Engineer: The target is a HicB-like antitoxin domain protein from Desulfolutivibrio.

Target sequence: MYYHAIFDPDDRGGFTVTFPDLPGCITEGDDEQQALTMAADALDGHIQTLKDLGMPVPPPSPHTAILEKSPAGAMVFPVPLAAFESRQKRVNITMGEGLLARVDRAARSESMTRSGFLAVAARSYLNQLTSA

Starting minibinder: SEEALVEFLVAVGFSEDEAREFLSGASEDFLEFLEEVVEKIKESEDEEKKLEKFRNRYGKNFEVLLKRIRRANQ

Analyst: Every structure and effect on binding here comes from computation, not from experiment.

Engineer: The binder's Y58, in helix 4, hydrogen-bonds to target H46 and lies against it and T49. How does Y58N alter recognition of the target?

Analyst: Predicted recognition is unchanged, so the starting design stays. Asparagine leaves target H46 and hydrogen-bonds to T49, while binder R57 loses its own bond to T49. The large ring seems dispensable.

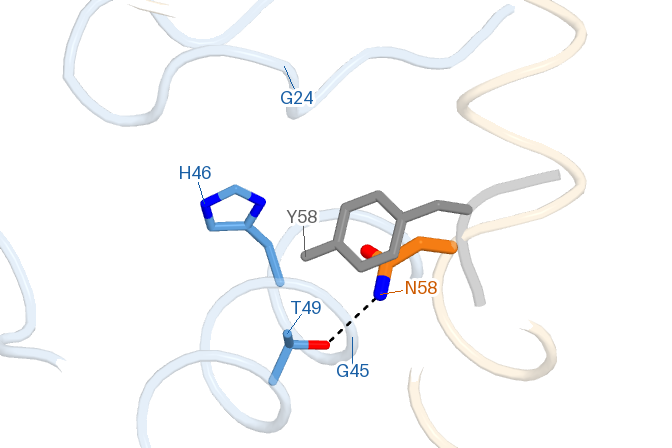
Y58N near target H46 and T49, with the old side chain gray, the new one orange and target residues blue. In every panel, a dashed line is a polar contact in that particular model; the text goes by what most predictions agree on, which may be fewer bonds.

Engineer: Binder I41, in helix 3, rests on target L53. Is the I41F mutant predicted to bind more strongly?

Analyst: No, more weakly. Phenylalanine still reaches target L53, so the contacts don't explain the loss, though a rigid ring may fit less comfortably.

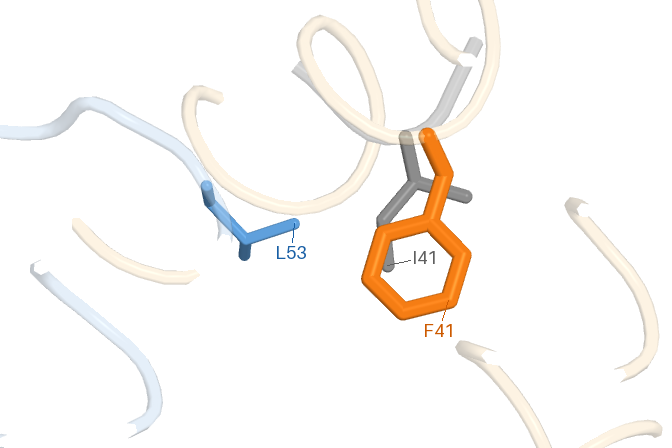
I41F beside target L53.

Engineer: Binder K53, in helix 4, forms a salt bridge with target D52. Would K53T disrupt binding?

Analyst: No, modelled binding looks undisturbed, though the edit isn't kept. Threonine makes no lasting contact with the target. Binder R57 also pairs with target D52, which may make the lysine expendable.

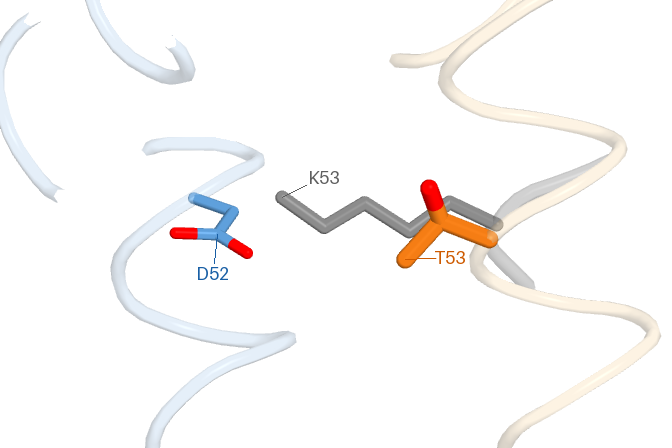
K53T beside target D52.

Engineer: Besides that salt bridge, binder R57 hydrogen-bonds to target T49 and touches Q48. How does replacing both basic residues, with K53Y/R57S, alter recognition?

Analyst: Predicted recognition worsens greatly. The mutant has no reliable placement on the target, so its contacts can't be read. Removing both positive partners of target D52 is a plausible cause, but neither edit can be singled out.

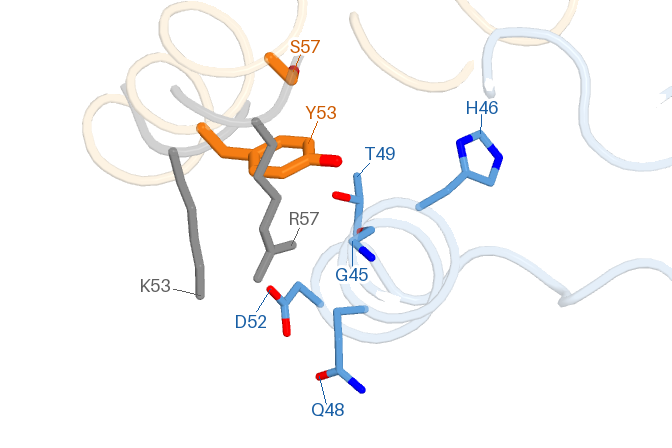
K53Y/R57S laid onto the earlier design's pose, near target Q48, T49 and D52.

Engineer: Binder V37, in helix 3, sits against target L53 and M55. Is V37I predicted to bind more strongly?

Analyst: No, it appears weaker. Isoleucine keeps both partners, and binder K50 now touches target L53. The extra methyl group may crowd a snug hydrophobic patch, although the contacts show no clear cause.

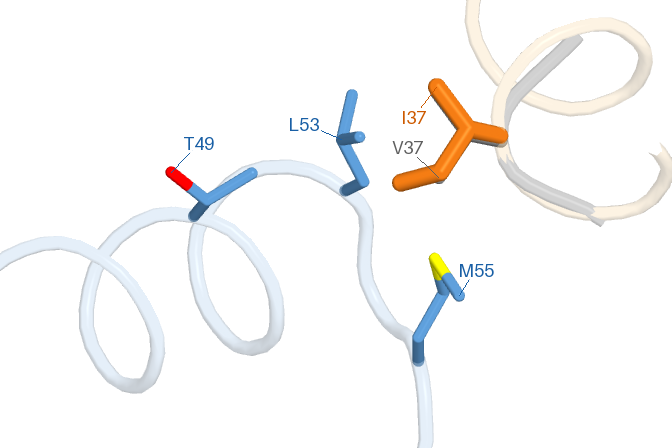
V37I beside target T49, L53 and M55.

Engineer: Binder K67, in helix 4, makes a salt bridge to target E28. Would K67R disrupt binding?

Analyst: No, it enhances predicted binding and becomes the best design so far. The bridge remains. Elsewhere, binder F33 reaches target G24, binder R57 hydrogen-bonds to the backbone of target G45, and binder Y58 bonds to target T49. Arginine's broad charged tip may hold the glutamate in a way that seats the binder better.

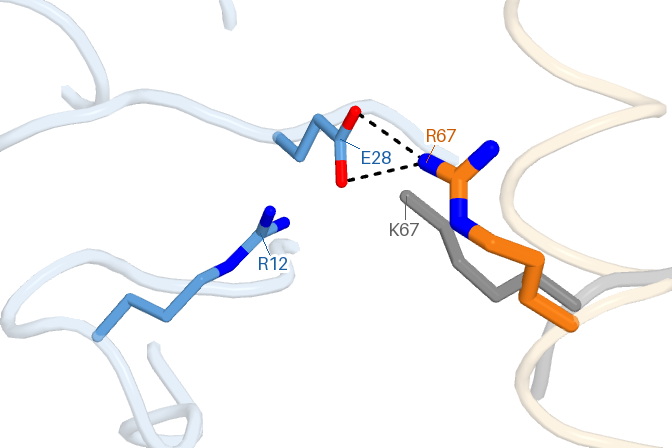
K67R near target R12 and E28.

Engineer: With R67 in place, binder K50 in helix 4 hydrogen-bonds to the backbone of target D52. How does K50L alter recognition?

Analyst: It worsens in the prediction. Leucine leans on target L53 but cannot donate that hydrogen bond, and binder Y58 loses its bond to target T49. The hydrophobic contact apparently doesn't repay the polar ones.

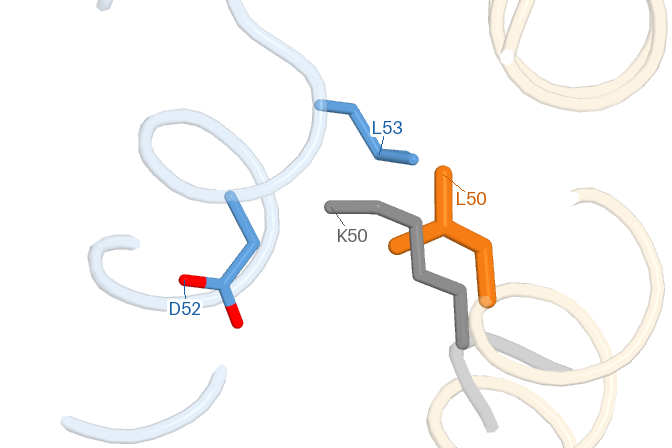
K50L beside target D52 and L53.

Engineer: In helix 4, binder F54 rests on target T49, and binder F62 only grazes target G24. Is F54L/F62N predicted to bind more strongly?

Analyst: No, far more weakly. The leucine still meets target T49, while the asparagine has no stable partner. Contacts shift widely: binder K60 gains a salt bridge to target E28, but binder F33 leaves target P23 and G24. The rings may support the binder's own helix packing, though their roles can't be separated.

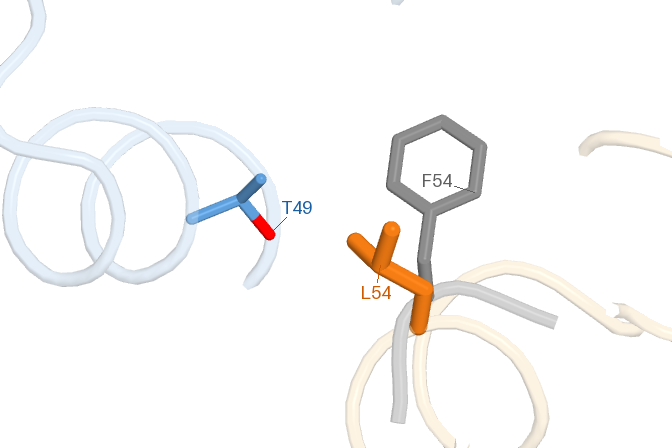
F54L beside target T49.

Engineer: In the best design so far, binder R57 touches target G45 and Q48 and hydrogen-bonds to T49 and the G45 backbone. Would R57N disrupt binding?

Analyst: Yes, predicted binding suffers. Asparagine still touches target G45 and bonds to T49, but loses Q48 and the backbone bond. Binder F33 also leaves target P23 and G24, and binder Y58 loses its bond to target T49. A short polar side chain may seat this helix less well.

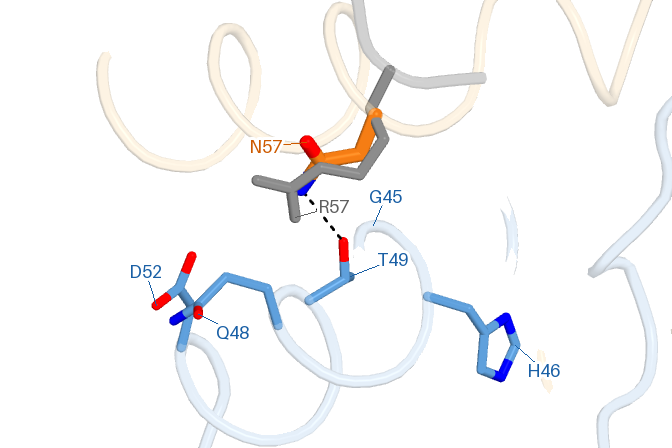
R57N near target G45, Q48, T49 and D52.

Engineer: Binder F30, in helix 3, covers the target's loop residues P23 and G24, and binder K50 bonds to the backbone of target D52. How does F30Q/K50L alter recognition?

Analyst: It is predicted to worsen sharply. Glutamine keeps only target P23, the leucine again meets target L53, and binder F33 loses target L50. K50L alone cost less, so glutamine probably adds harm, perhaps by being too polar for this spot.

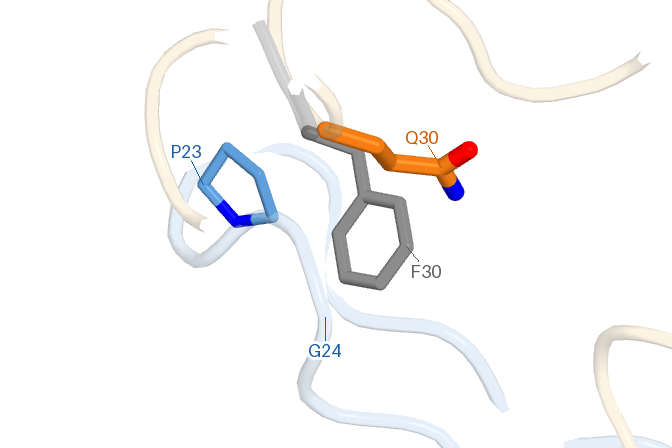
F30Q beside target P23 and G24.

Engineer: Binder N61, in helix 4, touches the target's strand residue I26 and hydrogen-bonds to its backbone. Is N61G predicted to bind more strongly?

Analyst: No, it appears comparable and isn't kept. Glycine hardly reaches target I26, and binder F54 loses target T49. The asparagine seems to add little in this design, possibly because its bond only replaces one to water.

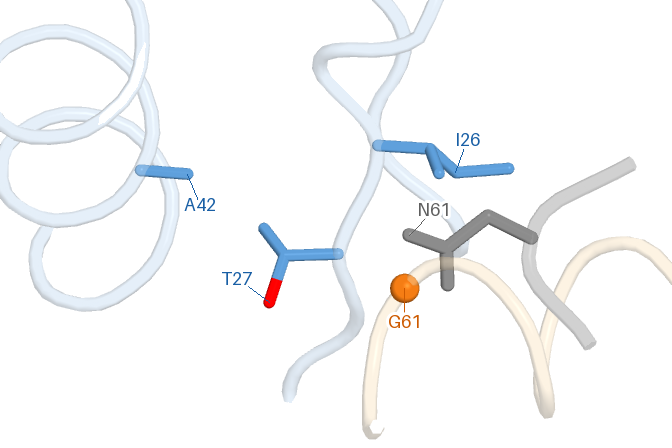
N61G near target I26, T27 and A42.

Engineer: Binder F33, in helix 3, spans target P23, G24, H46, L50 and M55. Binder L65, in helix 4, rests on target I26. Would F33M/L65M disrupt binding?

Analyst: Yes, modelled binding weakens. M65 keeps target I26, but M33 holds only target M55. Losing the ring's broad coverage is the likelier cause, though the edits aren't tested apart.

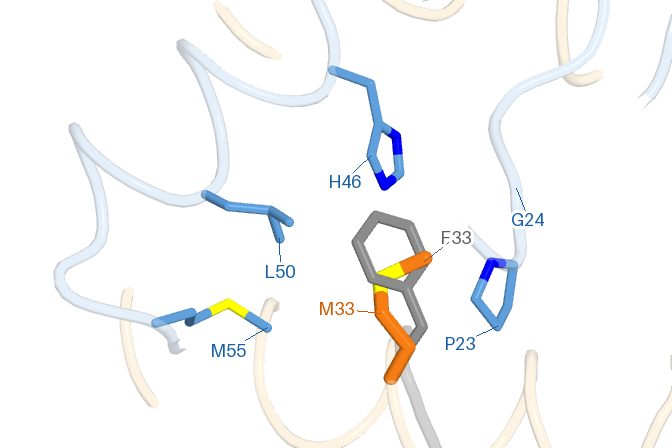
F33M near target P23, G24, H46, L50 and M55.

Engineer: Binder D29, in helix 3, lies against target P23. How does D29G alter recognition?

Analyst: Predicted recognition is about the same, and the aspartate stays. Glycine only brushes the proline, which suggests this contact matters little.

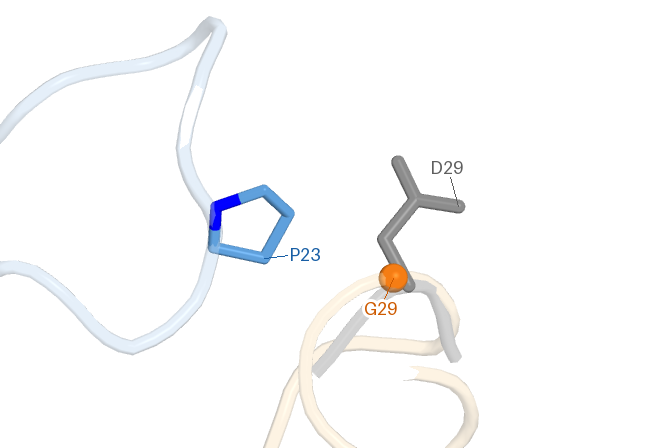
D29G beside target P23.

Engineer: Binder E36 touches target M55, a helical turn from F33 and its broad patch. Is F33L/E36I predicted to bind more strongly?

Analyst: No, much more weakly. Both new side chains touch only target M55, and binder R57 and Y58 lose hydrogen bonds to target G45 and T49, respectively. As with methionine, leucine seems unable to cover the ring's ground, but E36I may share the blame.

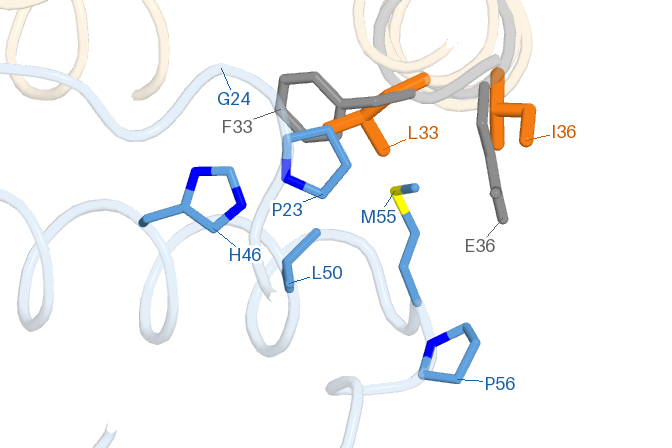
F33L/E36I near target P23, G24, H46, L50 and M55.

Engineer: Binder F30 covers target P23 and G24, and binder V37 meets target L53 and M55. Would F30Y/V37L disrupt binding?

Analyst: Yes, severely, according to the prediction. Both positions keep their partners, though binder Y58 loses its bond to target T49. Each edit adds bulk, and V37I was already unfavorable, so crowding is plausible. The contacts don't show which edit is responsible.

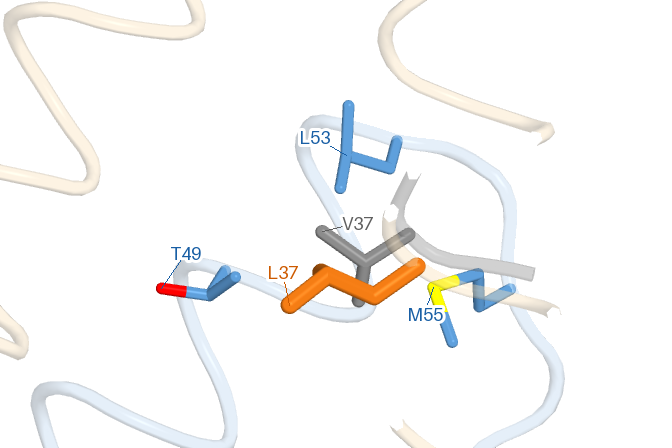
V37L beside target T49, L53 and M55.

Engineer: At that same site on target P23 and G24, how does F30L alone alter recognition?

Analyst: Predicted recognition improves, making F30L/K67R the best design so far. Leucine only skims those residues, but binder F62 now settles on target G24 and binder N61 reaches target T27. A smaller side chain that stays nonpolar may let helix 4 approach more closely, which also fits the poor results of the glutamine and tyrosine mutants.

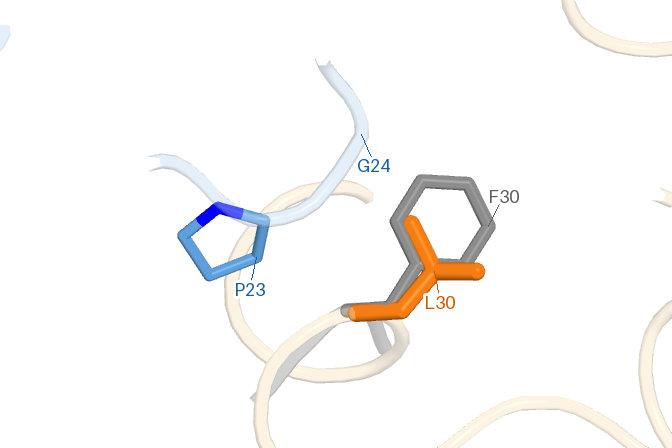
F30L beside target P23 and G24.

Engineer: Binder Y58 now lies against target H46 and T49 and hydrogen-bonds to both. Binder R68, in helix 4, touches target T16 and forms a salt bridge with D8. Is Y58H/R68A predicted to bind more strongly?

Analyst: Yes, and both edits join the best design so far. Histidine keeps just the bond to target T49, and alanine grazes target I26. Contacts with target G24 fade, while binder N61 gains a hydrogen bond to target T27 and binder V64 packs against it. Smaller side chains may let the helix settle onto that strand, but neither edit can claim the credit alone.

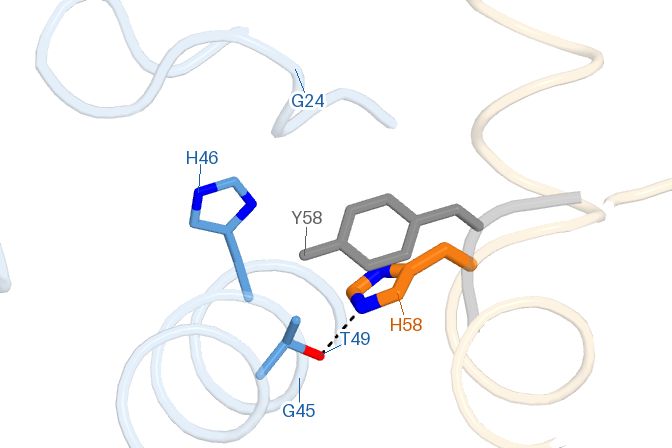
Y58H near target G45, H46 and T49.

Engineer: Here binder R57 touches target G45 and Q48, bonds to T49 and pairs with D52. Binder N61 hydrogen-bonds to target T27 and the I26 backbone. Would R57I/N61S disrupt binding?

Analyst: Yes, predicted binding drops. Isoleucine keeps only target G45, and serine holds target I26 but loses T27. Binder H58 gains packing against target H46 and T49, which apparently doesn't offset the lost polar contacts.

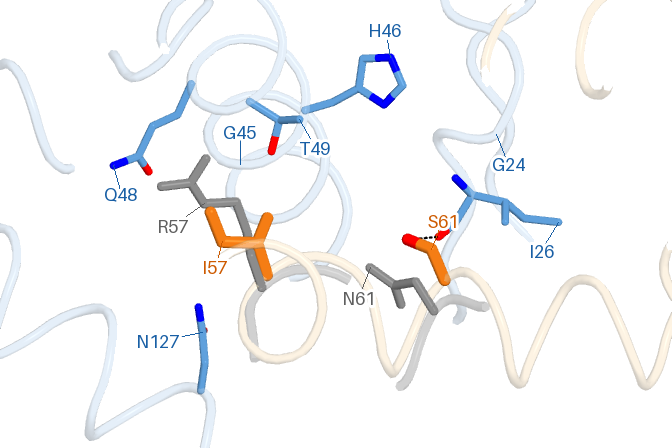
R57I/N61S near target I26, G45, Q48 and T49, with the old binder laid onto the new pose.

Engineer: How does R57I alone, replacing the arginine that reaches target G45, Q48, T49 and D52, alter recognition?

Analyst: Predicted recognition is essentially unchanged, and the arginine stays. Isoleucine again touches only target G45, while binder H58 packs against target T49. Nonpolar packing may compensate in a way asparagine couldn't in the earlier design. This points to N61S, alone or in combination, as the previous mutant's problem. N61G was tolerated, but that was before the asparagine engaged target T27.

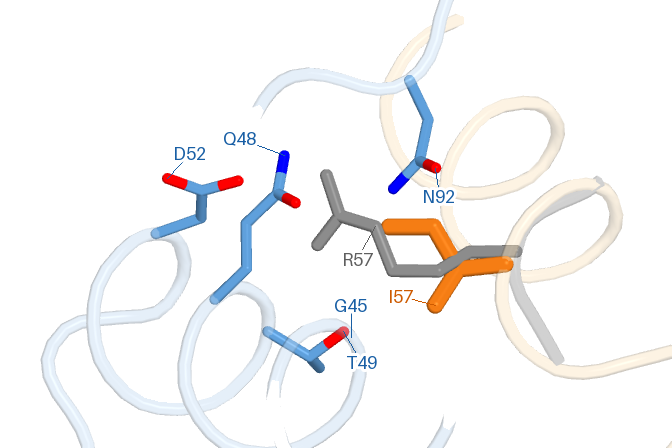
R57I near target G45, Q48, T49 and D52.

Engineer: Which design is best overall?

Analyst: F30L/Y58H/K67R/R68A. It is predicted to bind far better than the starting design, with a confidently modelled interface.

Final sequence: SEEALVEFLVAVGFSEDEAREFLSGASEDLLEFLEEVVEKIKESEDEEKKLEKFRNRHGKNFEVLLRAIRRANQ

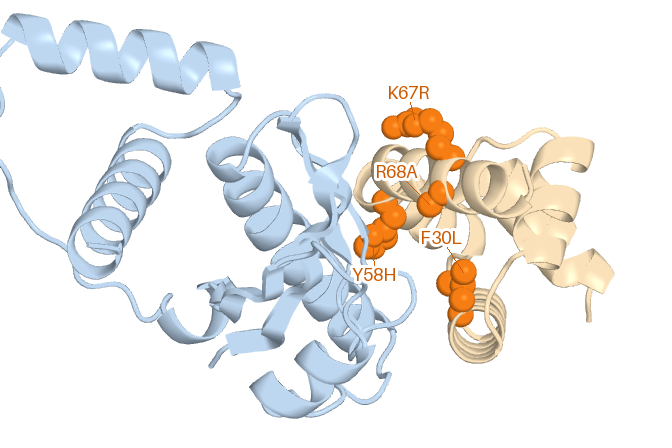
The final complex, with the target pale blue, the binder pale orange and side chains that differ from the start as orange spheres.

Engineer: What does this target want from a binder?

Analyst: The predictions favor a closely fitted hydrophobic face on helix 3. That means phenylalanine at binder position 33, spanning target P23, H46, L50 and M55, with valine at 37 and isoleucine at 41 against target L53. At binder position 30, they prefer leucine to the larger ring.

On helix 4, they favor lysine at 50 for the backbone of target D52, arginine at 67 for target E28, and asparagine at 61 once it reaches both target I26 and T27. Histidine at 58, bonding to target T49, helps as a pair with alanine at 68. Binder D29, K53 and R57 can each be replaced in some setting, but keeping a positive partner for target D52 looks prudent.

The predictions argue against extra bulk at binder positions 37 and 41, leucine at 50 and asparagine at 57. With less certainty, because the edits came in pairs, they also discourage polar groups at 30, losing the ring at 33, and removing the rings at 54 and 62 together.